# Redesigning a nanobody against a methyltransferase DNA-binding domain

The target is a protein containing a methylated-DNA-[protein]-cysteine S-methyltransferase DNA-binding domain. The site spans helices and loops, mixing prolines and other nonpolar residues with arginines and exposed backbone.

Target sequence: MTPFQRKVYALLKKVPKGKVTTYGALAKKLKSSPRAVGQALRVNPYAPKVPCHRVVSSDGSIGGFRGKTQGKAVREKIGLLRKEGIKIINGRVEKSSFSF

Starting nanobody (VHH): QVQLVESGGGLVQPGRSLRLSCAASGYTLSIAGVAWYRQAPGKQRELVASITWSDYIKYADSVKGRFTISRDNGKNTVYLQMNSLKPEDTAVYYCNVGAEEYWGQGTQVTVSS

The predicted pose of the binder on its target:
């Protein structure tokens, strides 16, 4: 595990059930890029303790999941987030559901 | 309460196949990192295969091309398909979630002629 991966996972561990964050917010806190954050999350072996499913796109949209931008995979992610109490309206997570 | 149950182990001849299953209760595997480890007598536990929640997959070099990890989220189960088994694959196989957070009890695989 790289030092960068360790920092990403430590921040993401702070996002509780019922809240989300974004690739952009994580990148900003680490002075990095959303792409670099995304790569660290892709290889994360510590899910769900490090809750990768609670990371959404910077505009609040669900974005892609498992290489798909629509269909069953995205519906699975929406379902998981809704089970945790997150409000998703018109494909976007409501502002009140963001931890940072 | 989280429980992981491994199954599918047994005694088989070299060259044969087995499929191991790791079924979870009280834990959602579709959002988890899941790994198969094995431990042979007198050896350290070693990673065999892992799959992240995003379906990023890794294999130990000794099993590449022979073993396949897969996930069935509808059954909350992860599988290890083990083809072309060799005596050196003999071990107790353990399912692990959350990178060592939870472990199953293990299932014995014995490959012997």
């Amino acid at each position: 595990m790289t030092p960068f991966q360790r920092k990403v996972y430590a921040l993401l561990k702070k996002v509780p059930k019922g809240k989300v964050t974004t690739y952009g917010a994580l990148a900003k806190k680490l002075k990095s890029s959303p792409r670099a954050v995304g790569q660290a999350l892709r290889v994360n072996p510590y899910a769900p303790k490090v809750p990768c499913h609670r990371v959404v796109s910077s505009d609040g949209s669900i974005g892609g999941f498992r290489g798909k931008t629509q269909g069953k995979a995205v519906r699975e992610k929406i379902g998981l987030l809704r089970k945790e109490g997150i409000k998703i309206i018109n494909g976007r997570v409501e502002k009140s559901s963001f931890s940072f | 309460q989280v429980q992981l149950v491994e199954s599918g182990g047994g005694l088989v001849q070299p060259g044969r196949s087995l499929r191991l299953s790791c079924a979870a209760s009280g834990y959602t595997l579709s959002i988890a990192g899941v790994a198969w480890y094995r431990q042979a007598p007198g050896k350290q536990r070693e990673l065999v295969a892992s799959i992240t929640w995003s379906d990023y997959i890794k294999y130990a070099d000794s099993v590449k091309g022979r073993f396949t990890i897969s996930r069935d989220n509808g059954k909350n189960t992860v599988y290890l398909q083990m083809n072309s088994l060799k005596p050196e694959d003999t071990a107790v196989y353990y399912c692990n979630v959350g990178a060592e957070e939870y472990w199953g009890q293990g299932t014995q695989v014995t490959v012997s002629s």

Residues are numbered sequentially along each chain, not by an antibody scheme. Every structure and effect on binding here is computed, not measured. Each candidate is made from and compared with the best design so far, called the parent.

## 1. A32G and D55Q

Binder A32 in CDR1 grazes target A47 and P48, while D55 in CDR2 rests against target R66. What is the outcome of A32G with D55Q?

Predicted binding is impaired, and the parent stays. No reliable pose emerges, so neither change can be singled out.

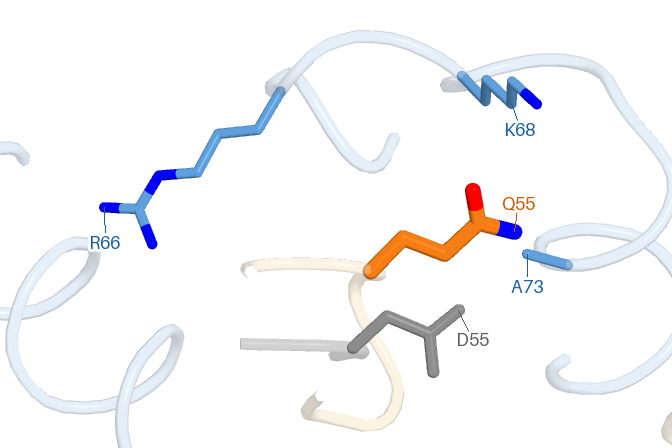
D55Q near target R66, K68 and A73, with the old side chain gray, the new one orange and target residues blue. These views use one predicted model apiece and draw its polar contacts as dashes; some don't hold up in repeat predictions, and the text doesn't count them.

## 2. G33Y

G33 in CDR1 makes a backbone-to-backbone hydrogen bond with target A47. How does G33Y alter recognition?

Modelled recognition improves, and G33Y is carried forward. Y33 keeps the bond and lies against target P45, although binder W53 loses contact with target A47. Aromatic rings pair well with proline, which probably explains the gain.

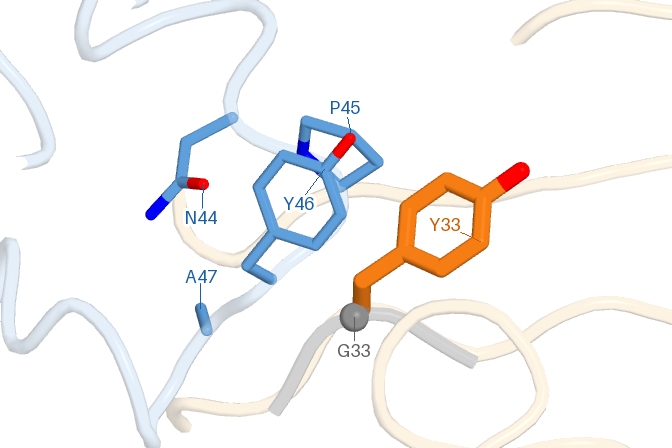
G33Y beside target P45, Y46 and A47.

## 3. S30D and S54L

S30 in CDR1 has a backbone hydrogen bond to target R66, and S54 in CDR2 touches target R42 and bonds to its backbone. Do S30D and S54L tighten or loosen binding?

They are predicted to loosen it greatly, and both are dropped. Without a trustworthy pose, the cause is unclear.

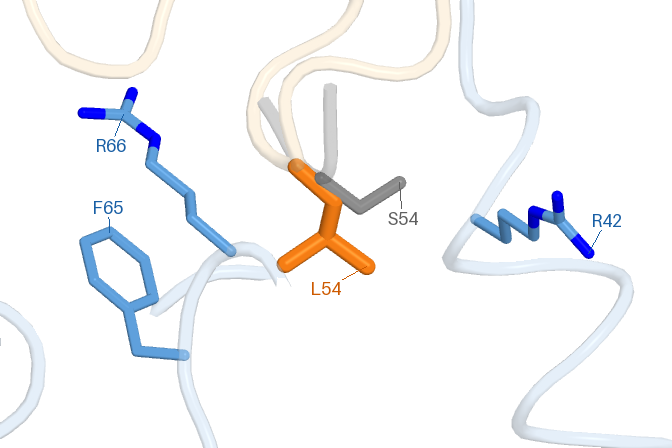
S54L beside target R42, F65 and R66.

## 4. I31Q and S54L

I31 in CDR1 nestles against target P48, H53 and L80, while binder S54 bonds to target R42. Is I31Q with S54L a help or a hindrance?

A major hindrance in the prediction, so the parent stands. The binder cannot be placed reliably. Polar glutamine may suit that largely nonpolar patch poorly, but S54L could also be responsible.

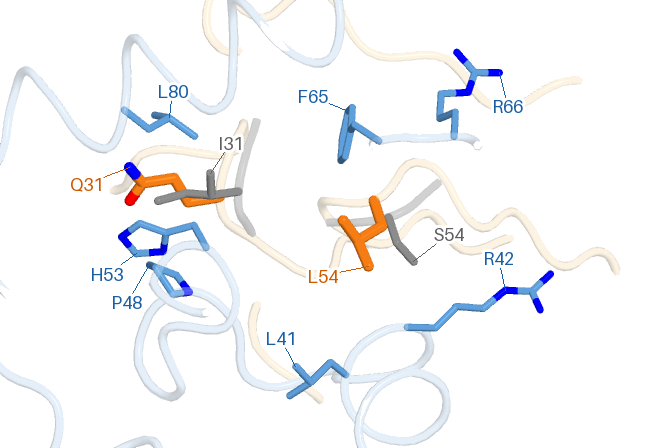
I31Q and S54L among target R42, P48, H53 and L80.

## 5. A99Y

A99 in CDR3 contacts target P45 and Y46, sharing a backbone hydrogen bond with P45. Does A99Y help or harm?

Neither, by the computed result, and it is not kept. Y99 touches both residues but loses the bond, perhaps cancelling any benefit of its ring.

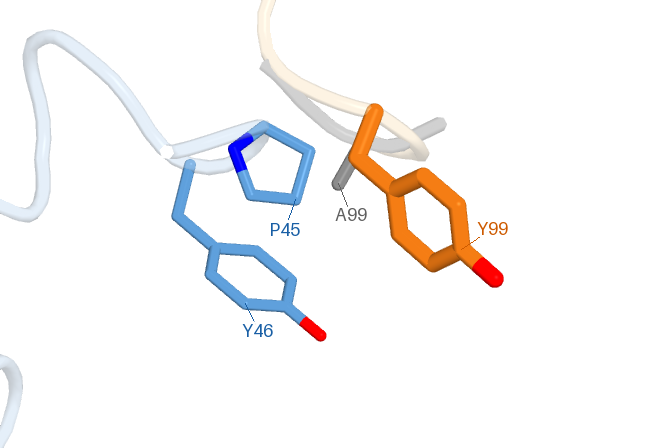
A99Y beside target P45 and Y46.

## 6. Y27V

Y27 in CDR1 leans on target P48. If only improvements are worth making, does Y27V qualify?

It qualifies: predicted binding rises, and this candidate becomes the parent. V27 still meets P48, so that contact needs no ring, but the contacts do not explain the gain.

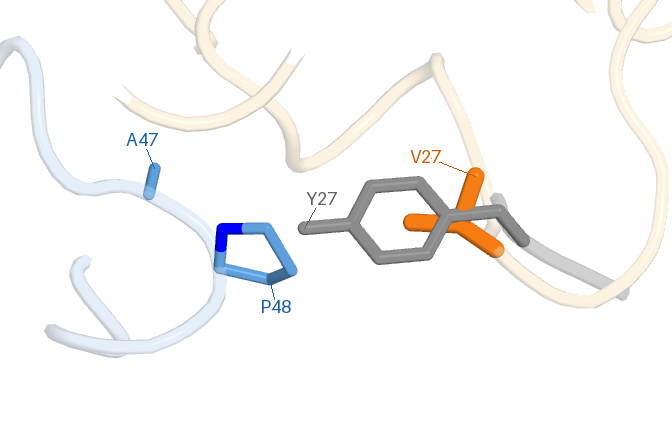
Y27V beside target A47 and P48.

## 7. I31V and Y56Q

Binder I31 touches target P48, H53 and L80, and Y56 in CDR2 covers target R42 and V43. What follows from I31V with Y56Q?

Weaker predicted binding, so both are discarded. V31 no longer reaches P48, and Q56 only skims its partners. Binder W53 also trades target H53 and K77 for L41. Reduced packing at either changed position is a plausible cause.

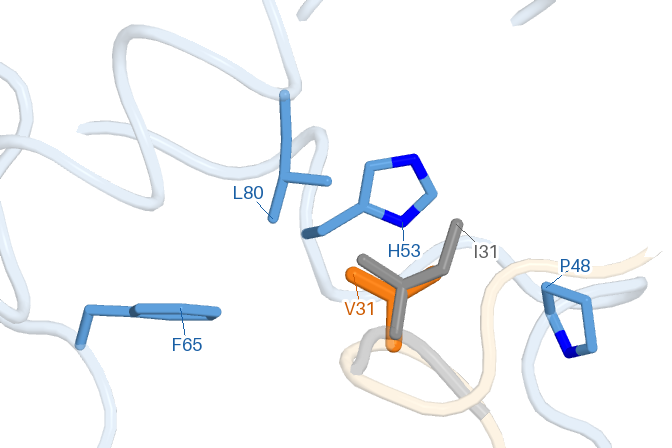
I31V among target P48, H53, F65 and L80.

## 8. S30L

Binder S30 meets target R66 through a backbone hydrogen bond. What does S30L do to recognition?

Modelled recognition is about the same, and serine stays. L30 gives up the bond and settles against target F65 and L80, apparently an even exchange.

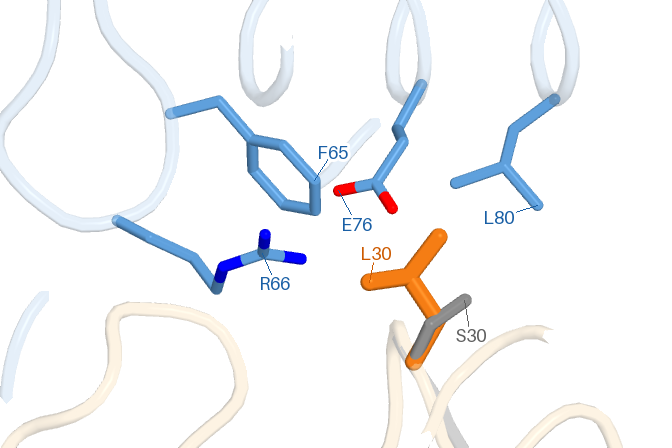
S30L among target F65, R66, E76 and L80.

## 9. A32Y

Binder A32 only brushes target A47 and P48. Does the A32Y candidate bind more tightly or more loosely than the parent?

Far more loosely, according to the prediction, and it is set aside. Y32 presses on P48, but binder V27 loses that contact. Hydrogen bonds from binder N73 to target E76 and from binder A99 to target P45 also disappear. The bulky ring probably displaces the surrounding interface.

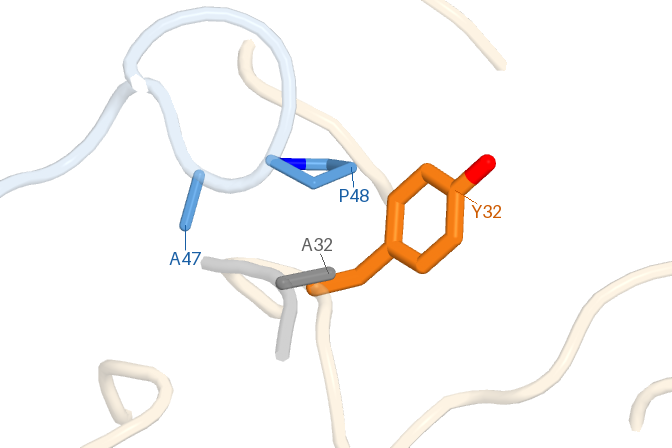
A32Y beside target A47 and P48.

## 10. I31F and A32G

Binder I31 sits against target P48, H53 and L80, with its neighbour A32 close to target A47 and P48. What is the verdict on I31F with A32G?

A large predicted hindrance, leaving the parent in place. Both positions keep their partners, so the contacts offer no explanation. Phenylalanine might fit poorly, or glycine might make the loop too flexible.

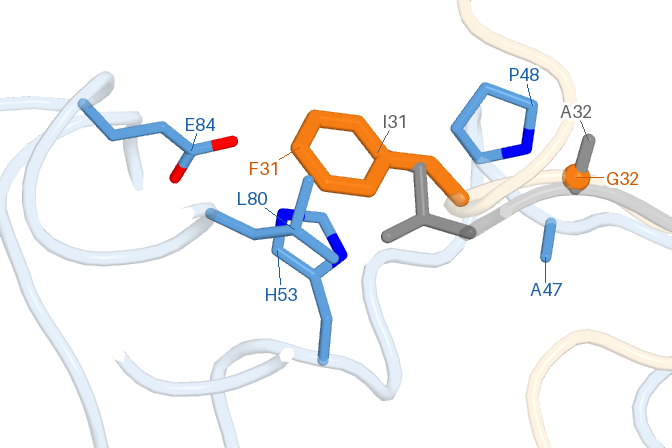
I31F and A32G among target A47, P48, H53 and L80.

## 11. T52V

T52 in CDR2 hydrogen-bonds to the backbone of target R42 and touches V43. Does T52V help or harm?

It severely harms predicted binding and is rejected. Valine has nearly the same shape and retains the V43 contact, but has no hydroxyl. The missing bond is the likely cause.

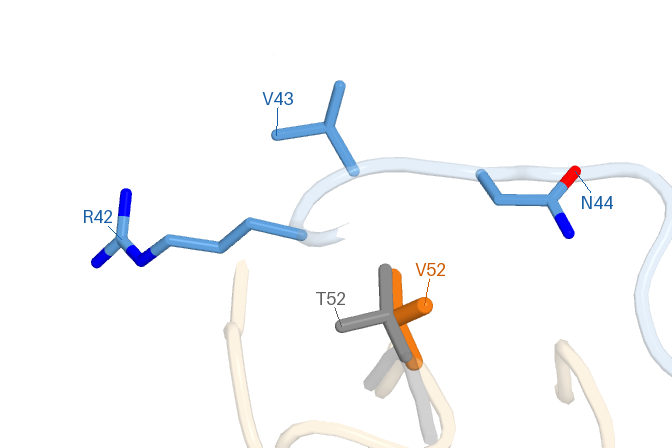
T52V beside target R42, V43 and N44.

## 12. W53F and S54F

W53 in CDR2 contacts target C52, H53, F65 and K77, with a backbone hydrogen bond to R66. Binder S54 bonds to the backbone of target R42. Does W53F with S54F qualify as an improvement?

It does: computed binding goes up, and both changes enter the parent. F53 retains all those partners except K77, while F54 exchanges its hydrogen bond for packing against target L41, R42, C52 and F65. Binder N73 loses its bond to target E76. Broader nonpolar contact probably outweighs the losses, though neither change is tested alone.

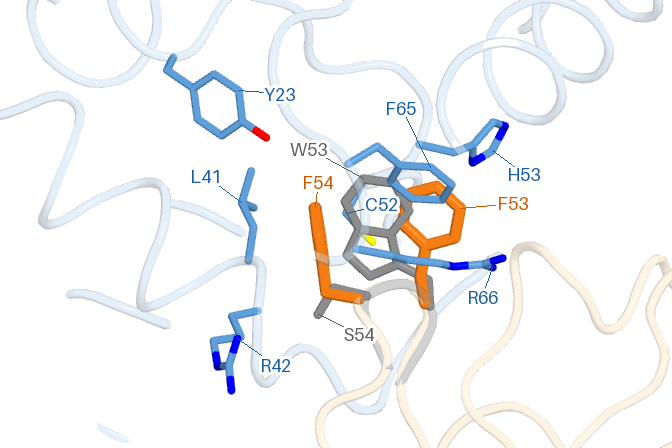
W53F and S54F among target L41, R42, C52, H53 and F65.

## 13. G98R

G98 in CDR3 makes only glancing contact with target P45 and A47. How does G98R turn out?

Predicted binding is impaired, so glycine remains. R98 merely skirts target P45 and Y46, and may add bulk and positive charge with no useful pairing in return.

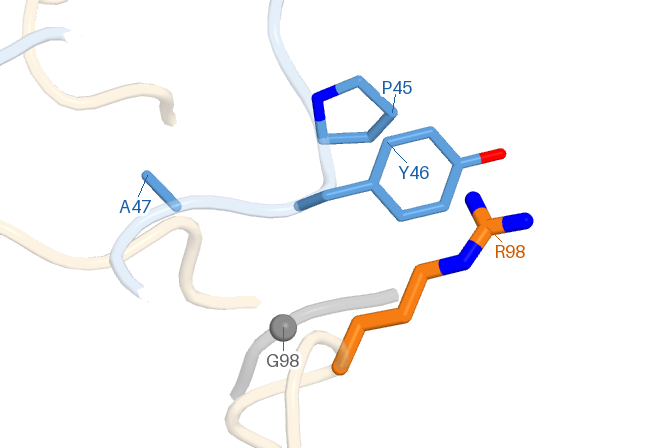
G98R beside target P45, Y46 and A47.

## 14. Y33M

Binder Y33 lies on target P45 and shares a backbone bond with A47. How does Y33M affect recognition?

Modelled recognition worsens, and tyrosine stays. M33 preserves both interactions, suggesting that a flexible chain matches the proline less well than a flat ring does.

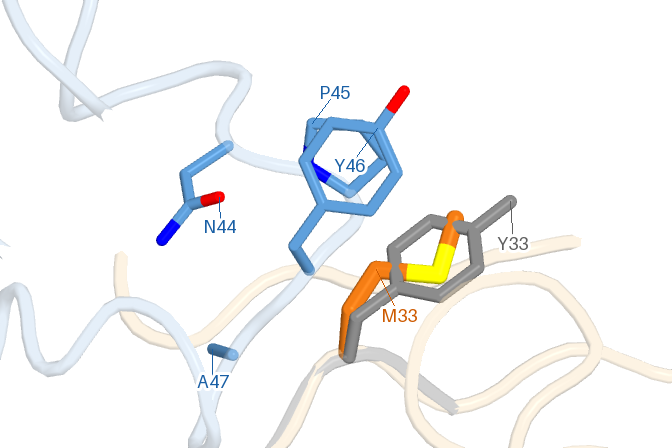
Y33M beside target P45, Y46 and A47.

## 15. A32G and T52S

Binder A32 lightly touches target A47 and P48, while binder T52 bonds to target R42 and contacts V43. Is binding tighter or looser with A32G and T52S?

It is expected to be much looser, and neither is kept. G32 stays in faint contact, and S52 holds the bond but loses V43. Threonine's methyl group may matter, although A32G also appears in earlier losing candidates.

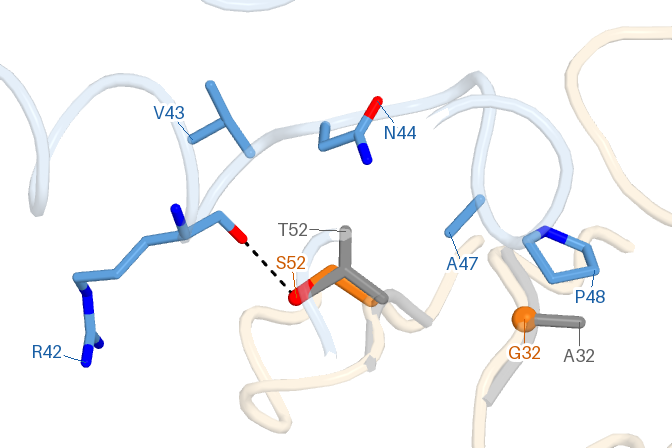
T52S and A32G among target R42, V43, A47 and P48.

## 16. V27I and Y33N

Binder V27 touches target P48, and binder Y33 engages target P45 and A47. Are V27I and Y33N together a help or a hindrance?

A serious hindrance to modelled binding, so the parent holds. I27 still touches P48, while N33 keeps both partners and adds a hydrogen bond to the P45 backbone. Loss of the ring is the likelier cause, given Y33M, but V27I may contribute.

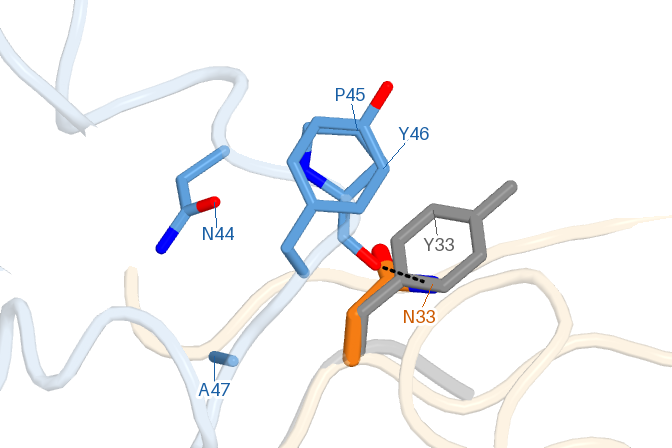
Y33N beside target N44, P45, Y46 and A47.

## 17. V27F and F53Y

Binder V27 meets target P48, and binder F53 engages target C52, H53, F65 and R66. Does V27F with F53Y help or harm?

Neither, in the prediction, and the parent is retained. The contacts persist, suggesting room for both substitutions, unless opposing effects cancel.

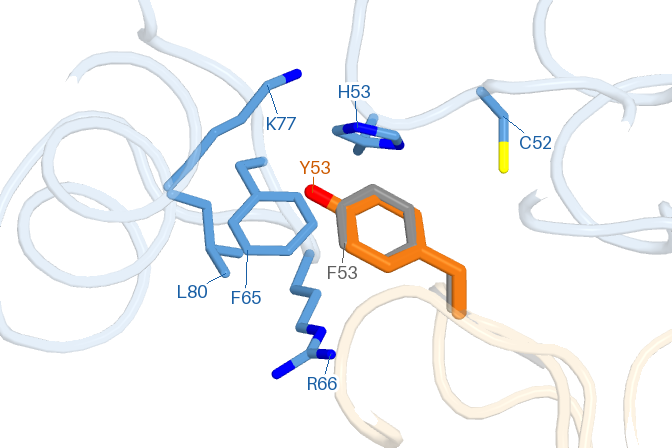
F53Y among target C52, H53, F65 and R66.

## 18. Y56V

Binder Y56 rests on target R42 and V43. On a budget reserved for improvements, does Y56V qualify?

It does not: predicted binding is flat, and tyrosine stays. V56 keeps only R42, which binder T52 now also leans against, possibly compensating.

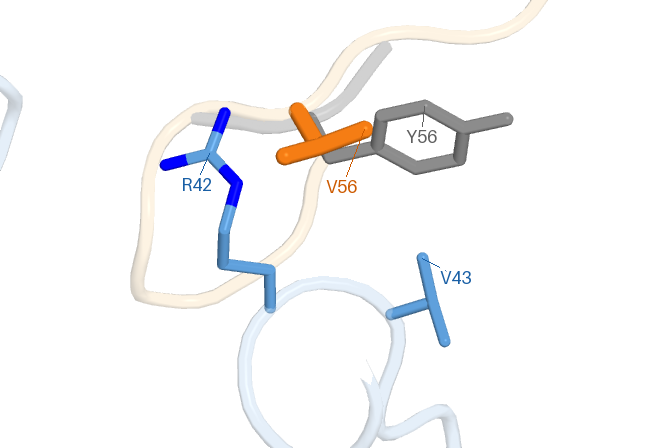
Y56V beside target R42 and V43.

## The best design

Candidate 12 is best overall, carrying Y27V, G33Y, W53F and S54F. It is predicted to bind far better than the start, and its interface is modelled with confidence.

Final sequence: QVQLVESGGGLVQPGRSLRLSCAASGVTLSIAYVAWYRQAPGKQRELVASITFFDYIKYADSVKGRFTISRDNGKNTVYLQMNSLKPEDTAVYYCNVGAEEYWGQGTQVTVSS

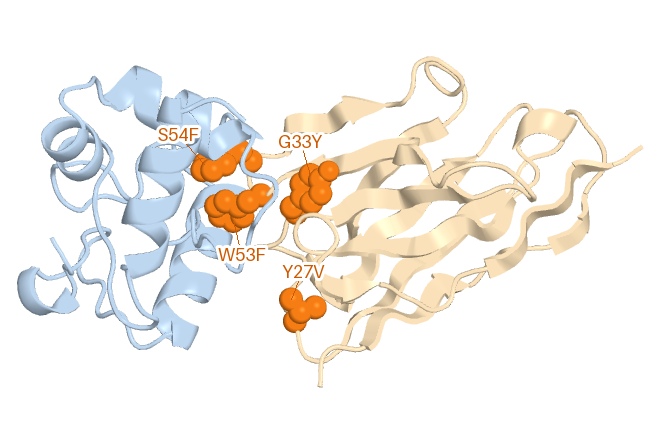
The whole final complex, with the target pale blue, the binder pale orange and side chains that differ from the start as orange spheres.

## What does this target want from a binder?

The predictions favor aromatic packing supported by hydrogen bonds to the target's backbone. In CDR1, they favor tyrosine at 33 against target P45, and retaining I31 against target P48, H53 and L80. Valine beats tyrosine at binder position 27, although phenylalanine is tolerated alongside F53Y.

In CDR2, they favor threonine at 52, which bonds to target R42 and touches V43, followed by aromatic rings at 53 and 54 over target C52 and F65. Binder D55 forms a salt bridge with target R66 in the final model, though its value is never isolated. Binder positions 30, 56 and 99 each tolerate a substitution without gain.

The predictions argue against removing the binder's hydroxyl at 52 or ring at 33, and against tyrosine at 32 or arginine at 98. Every candidate with A32G, S54L or a replacement for I31 also fares worse, though always with a second change that may share the blame.